# Minibinder variants against a CobE/GbiG C-terminal domain-containing protein

Target, a CobE/GbiG C-terminal domain-containing protein: MVGHEGMISSPQISIGFGCSSRANCDDIIQLIQACTSEMRGDGIVATLDRRAAMGALVAETLGLRLVVFPASTLAKVPGTSTHSPLALTMTDTGNVAEASALASLGPGARLVVRRRTGRFCTCAVAALPQAEDQ

Starting binder: GPGKSEAEQFEDLIEAVQKDADAAVPAFKAFLERNGFPANMSRSKLKKEMLEITQDMYDSVAILDKDN

All structures and binding outcomes here were computed, and none was measured experimentally.

## 1. p.Ile53Gln and p.Ile63Phe

Predicted affinity fell sharply when p.Ile53Gln and p.Ile63Phe were made in the starting binder. Both sites lay in helix 3, where Ile53 had rested against target Leu86, Ala87 and Met90, and Ile63 against target Leu48, Ala71 and Thr91. The variant could not be placed reliably. Glutamine may have been too polar for the first patch, or phenylalanine too large for the second.

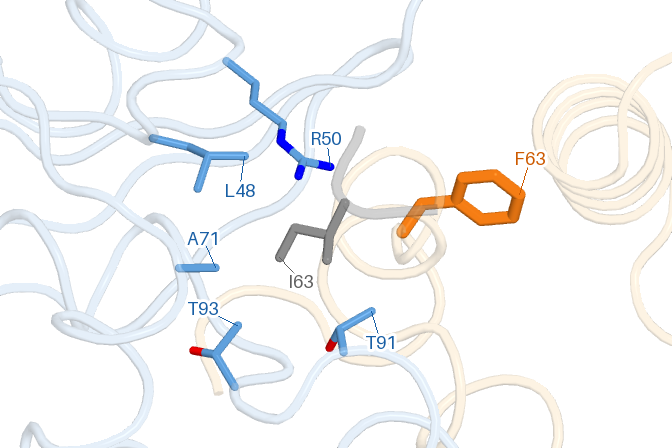
Binder p.Ile63Phe laid onto the starting pose, with the old side chain gray, the new one orange, and target Leu48, Ala71 and Thr91 blue. These views use one predicted model apiece and draw its polar contacts as dashes; a bond that most other predictions lack is treated as absent in the text.

## 2. p.Glu11Asp and p.Asp56His

The pair p.Glu11Asp and p.Asp56His was predicted to impair binding and left the pose uncertain. Binder Glu11, in helix 1, had hydrogen-bonded to target Ser20 and Ser21 and formed a salt bridge with Arg22. Binder Asp56 had paired with target Arg115. Shortening one acid and removing the other could have disturbed both charge pairs.

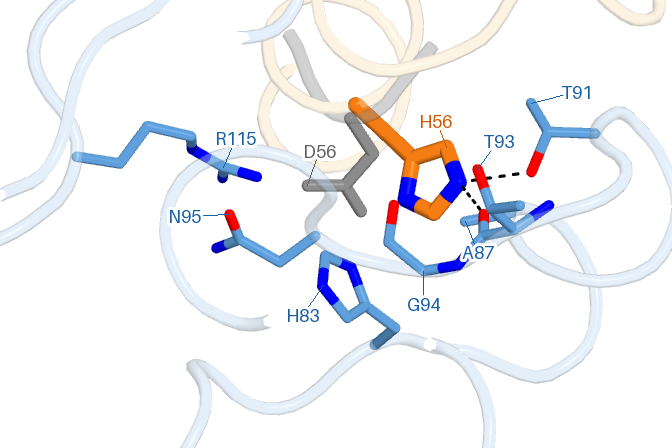
Binder p.Asp56His beside target His83, Ala87 and Arg115.

## 3. p.Glu11Asp and p.Glu52Ala

With p.Glu11Asp and p.Glu52Ala, the modelled interaction got much weaker, and no dependable pose emerged. Binder Glu52 had only grazed target Ser84, so the likelier cause was the shorter Asp11 failing to reach the target's Ser20–Arg22 loop.

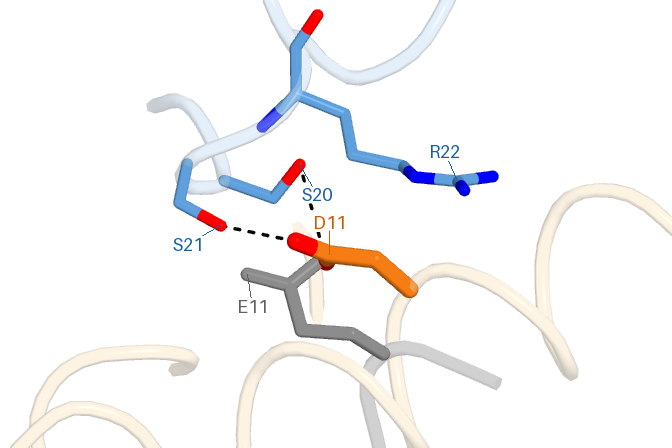
Binder p.Glu11Asp with target Ser20, Ser21 and Arg22.

## 4. p.Glu52Gln and p.Gln55Glu

A variant carrying p.Glu52Gln and p.Gln55Glu was predicted to bind more weakly than the start, which remained the running best. The mutations moved a negative charge one turn along helix 3, from near target Ser84 to near Arg115, Thr117 and Thr122. The old contacts were marginal and the new pose uncertain, leaving the loss unexplained.

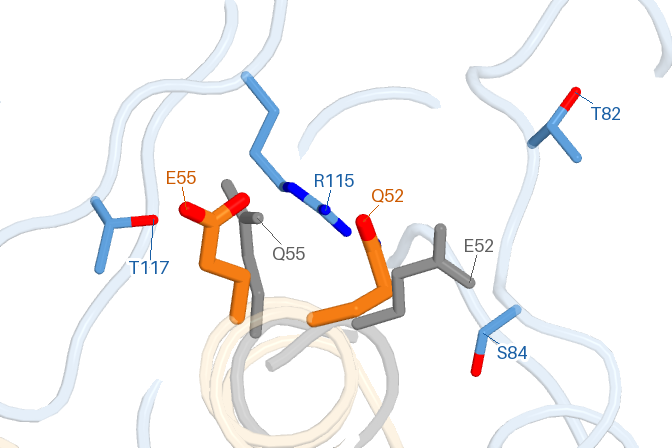
Binder p.Glu52Gln and p.Gln55Glu near target Ser84, Arg115 and Thr117.

## 5. p.Glu52Ala and p.Gln55Glu

Combining p.Glu52Ala with p.Gln55Glu raised predicted affinity, and both were carried forward. Where contact had been faint, binder Ala52 now met target His83, and binder Glu55 met target His83 and Thr117. Binder Asp56 gained hydrogen bonds to target His83, although binder Glu49 lost its bond to target Ser84. Only position 52 differed from trial 4, so alanine outperformed glutamine alongside Glu55, perhaps by letting the helix settle closer to the target loop.

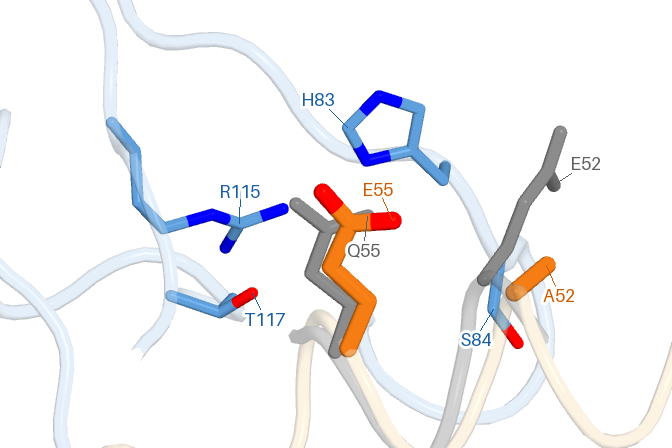
Binder p.Glu52Ala and p.Gln55Glu near target His83, Ser84 and Thr117.

## 6. p.Glu55Leu and p.Asp67Tyr

Introducing p.Glu55Leu and p.Asp67Tyr greatly lowered predicted affinity and gave no trustworthy pose. In the running best, Glu55 had touched target His83 and Thr117, while Asp67, in the binder's tail, had no steady partner. Leucine may have suited those polar neighbours poorly, though the tyrosine could also have contributed.

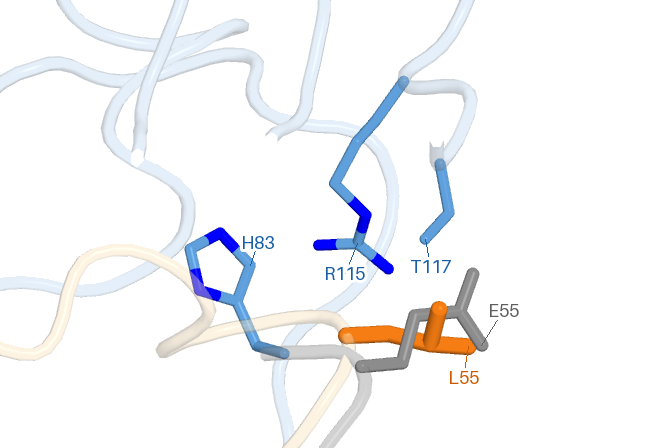
Binder p.Glu55Leu with target His83, Arg115 and Thr117.

## 7. p.Ile53Gln and p.Val61Tyr

Together, p.Ile53Gln and p.Val61Tyr were predicted to impair binding severely. Binder Ile53 had lain against target Ser84, Leu86 and Ala87, and binder Val61 against target Ser20. The new contacts could not be established, but lost hydrophobic packing at 53 or crowding by the ring at 61 was plausible.

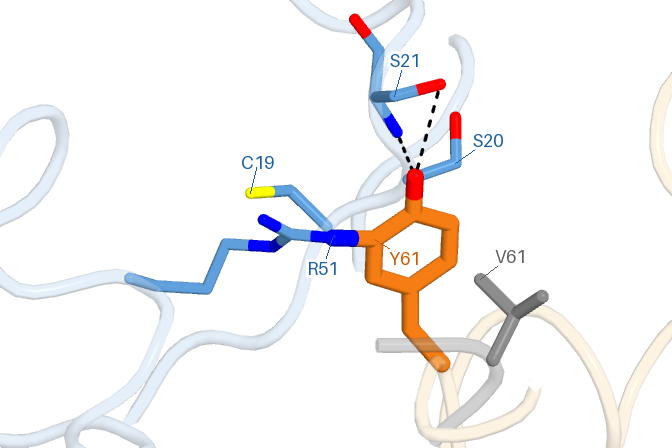
Binder p.Val61Tyr beside target Ser20, Ser21 and Arg51.

## 8. p.Asp56Leu and p.Leu64Asn

The mutations p.Asp56Leu and p.Leu64Asn made the modelled interaction far weaker, with no reliable placement. Binder Asp56 had hydrogen-bonded to the backbone of target His83 and Ser84 and paired with Arg115, which a leucine side chain cannot do. Binder Leu64 had covered target Met90 and Thr91, a surface probably less suited to polar asparagine.

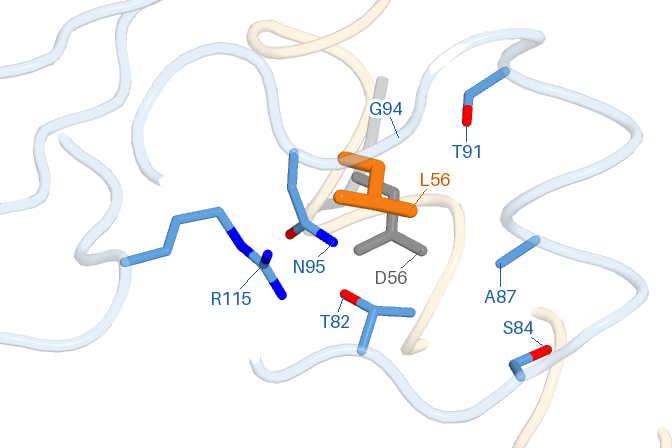
Binder p.Asp56Leu among target Thr82, Ser84 and Arg115.

## 9. p.Glu55Leu and p.Asp56Leu

After p.Glu55Leu and p.Asp56Leu, predicted affinity dropped steeply and the pose was unresolved. Between them, the two binder acids had engaged target His83, Ser84, Arg115 and Thr117. Leucines presumably left this polar, positively charged patch short of partners.

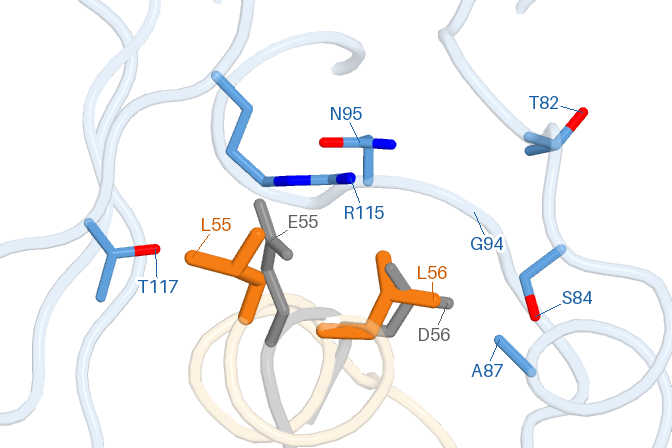
Binder p.Glu55Leu and p.Asp56Leu with target Ser84, Arg115 and Thr117.

## 10. p.Glu11Gln and p.Asp56Thr

With p.Glu11Gln and p.Asp56Thr, the binder was predicted to bind much more weakly and could not be positioned with confidence. Both new side chains were polar, but neither could replace the salt bridges from binder Glu11 to target Arg22 and binder Asp56 to target Arg115. Polarity alone seemed insufficient at one or both sites.

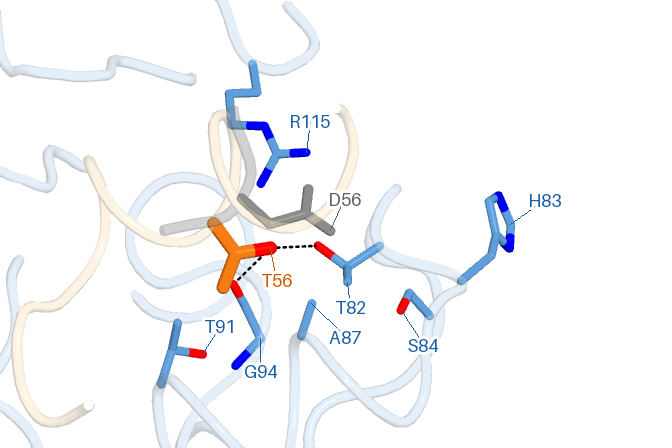
Binder p.Asp56Thr beside target His83, Ser84 and Arg115.

## 11. p.Ile53Tyr and p.Asp59Met

Pairing p.Ile53Tyr with p.Asp59Met weakened the modelled interaction greatly and left its geometry in doubt. Binder Asp59 had hydrogen-bonded to target Thr122 and the backbone of Val96 and Ala97, a network methionine was unlikely to sustain. Binder Tyr53 may also have brought an unwelcome hydroxyl to target Leu86 and Ala87.

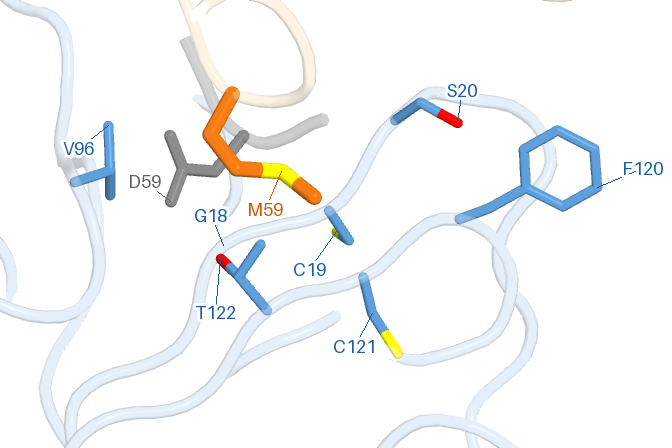
Binder p.Asp59Met among target Gly18, Val96 and Thr122.

## 12. p.Ile53Phe and p.Tyr58Lys

The variant with p.Ile53Phe and p.Tyr58Lys was predicted to bind far more tightly and became the running best. Binder Phe53 kept contact with target Leu86 and Ala87 and reached Met90, plausibly covering this hydrophobic helix face more fully.

Binder Lys58 retained the backbone hydrogen bond with target Ser20 and the contact with Thr117, but traded packing against Phe120 and Thr122 for a hydrogen bond to the Gly118 backbone. Elsewhere, binder Gln18 gained a bond to the backbone of target Arg119. Neither mutation was tested alone, so the credit could not be divided.

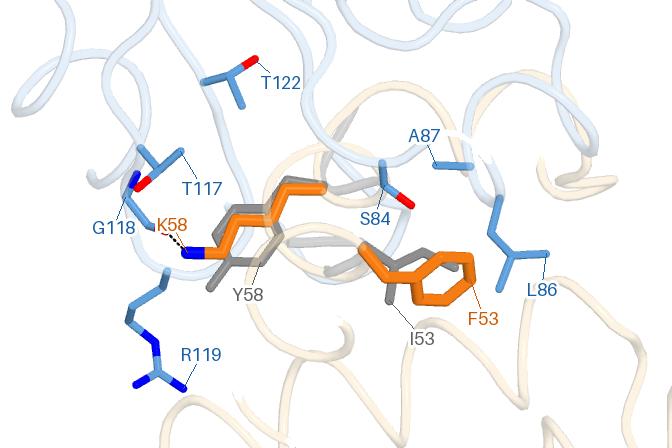
Binder p.Ile53Phe and p.Tyr58Lys with target Leu86, Ala87, Thr117 and Gly118.

## 13. p.Lys58Ile and p.Ile63Ala

On adding p.Lys58Ile and p.Ile63Ala, predicted affinity fell. Binder Ile58 kept the backbone bond with target Ser20 and lay against Phe120, Cys121 and Thr122, but lost the bond to Gly118. Binder Ala63 only brushed target Leu48 and Ala71, where isoleucine had packed, and its backbone no longer bonded to target Arg50. Either loss could have explained the decline.

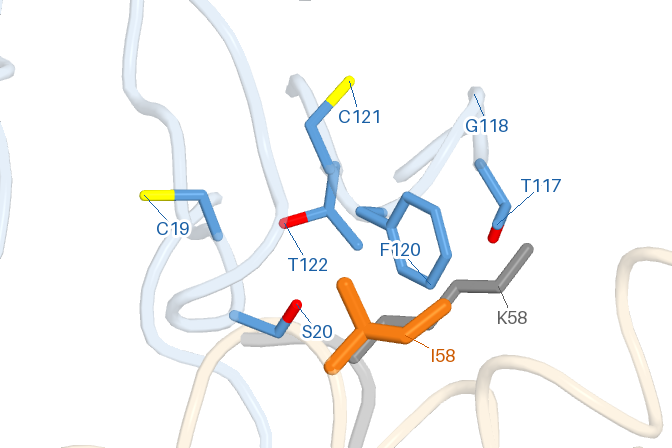
Binder p.Lys58Ile near target Ser20, Gly118, Phe120 and Thr122.

## 14. p.Asp59Val and p.Ala62Leu

The combination of p.Asp59Val and p.Ala62Leu was predicted to impair binding heavily, yielding no credible pose. Valine could not supply binder Asp59's side-chain hydrogen bonds to target Val96, Ala97 and Thr122. Leucine may also have been too bulky where binder Ala62 had sat against target Arg51.

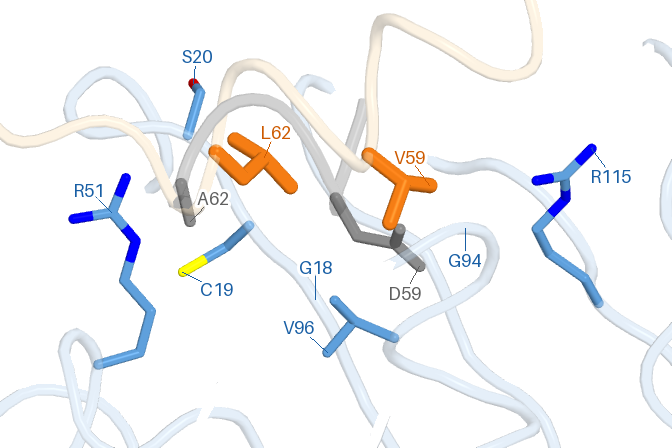
Binder p.Asp59Val and p.Ala62Leu with target Gly18, Arg51 and Val96.

## 15. p.Ala52Gly and p.Asp65Glu

With p.Ala52Gly and p.Asp65Glu, the modelled interaction got stronger, and both entered the running best. Binder Glu65 preserved the backbone hydrogen bond to target Arg50 and the salt bridge with Arg51, and added packing against Arg50, probably through its extra length. Binder Gly52 largely gave up alanine's contacts with target His83 and Ser84. However, binder Phe53 and Asp56 now touched target Ser84 and Thr82, respectively, and binder Asp59 gained a salt bridge with target Arg115. The helix may have settled more snugly, though either mutation could have driven the gain.

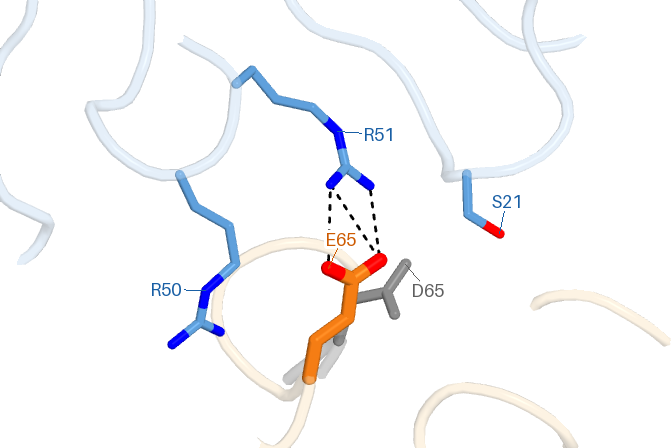
Binder p.Asp65Glu beside target Ser21, Arg50 and Arg51.

## 16. p.Leu64Tyr and p.Asp67Trp

Introducing p.Leu64Tyr and p.Asp67Trp caused a large fall in predicted affinity. Binder Tyr64 leaned on target Met90, whereas leucine had touched Thr91. Binder Asp67 had by now formed a salt bridge with target Arg50, but tryptophan found no lasting partner. Binder Glu6 and Phe31 also lost contact with target Met90 and Leu86, respectively, suggesting wider disruption.

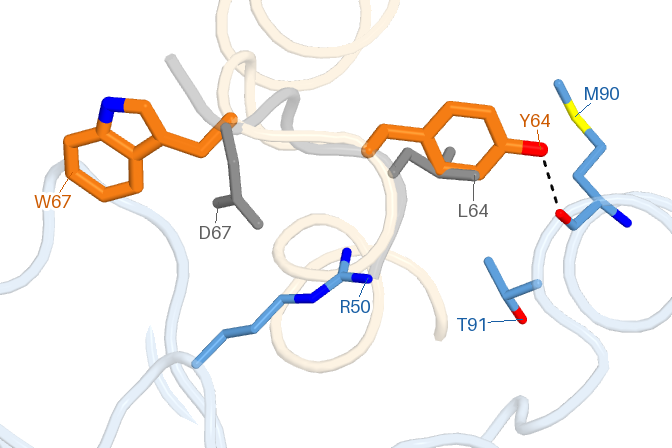
Binder p.Leu64Tyr and p.Asp67Trp with target Arg50, Met90 and Thr91.

## Overall best design

The trial 15 variant ranked highest and was predicted to bind far more tightly than the start. It differed by p.Glu52Gly, p.Ile53Phe, p.Gln55Glu, p.Tyr58Lys and p.Asp65Glu.

Final binder: GPGKSEAEQFEDLIEAVQKDADAAVPAFKAFLERNGFPANMSRSKLKKEMLGFTEDMKDSVAILEKDN

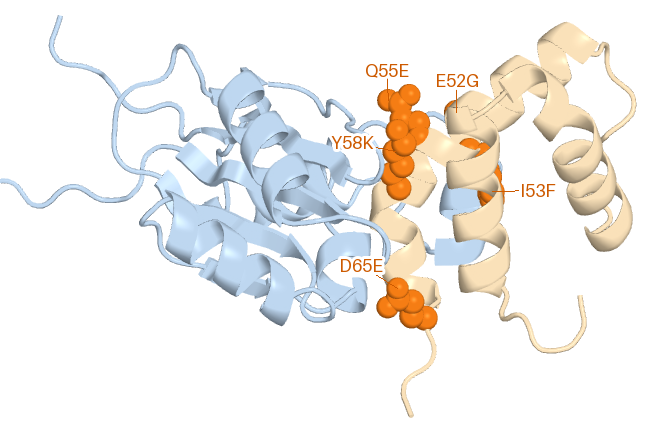
The final complex, with the target pale blue, the binder pale orange and side chains differing from the start as orange spheres.

## What the predictions favored

The predictions favored acidic binder residues facing the target's arginines: Glu11, Asp12 and Glu15 near Arg22, Asp56 and Asp59 at Arg115, and Glu65 and Asp67 at Arg51 and Arg50. Hydrophobic side chains suited the other patches, with binder Phe53 and Met57 on the target's Leu86–Thr91 helix, binder Ile63 on target Leu48 and Ala71, and binder Leu64 on target Thr91. The better binders also had a small residue at 52, glutamate at 55, and a lysine at 58 that reached the target backbone.

The predictions disfavored replacing the binder's acids at 11, 56 and 59, putting polar amides at 53 or 64, enlarging 61, 62 or 64, and resizing 63. Because every trial paired two mutations, these single-position preferences remained inferences.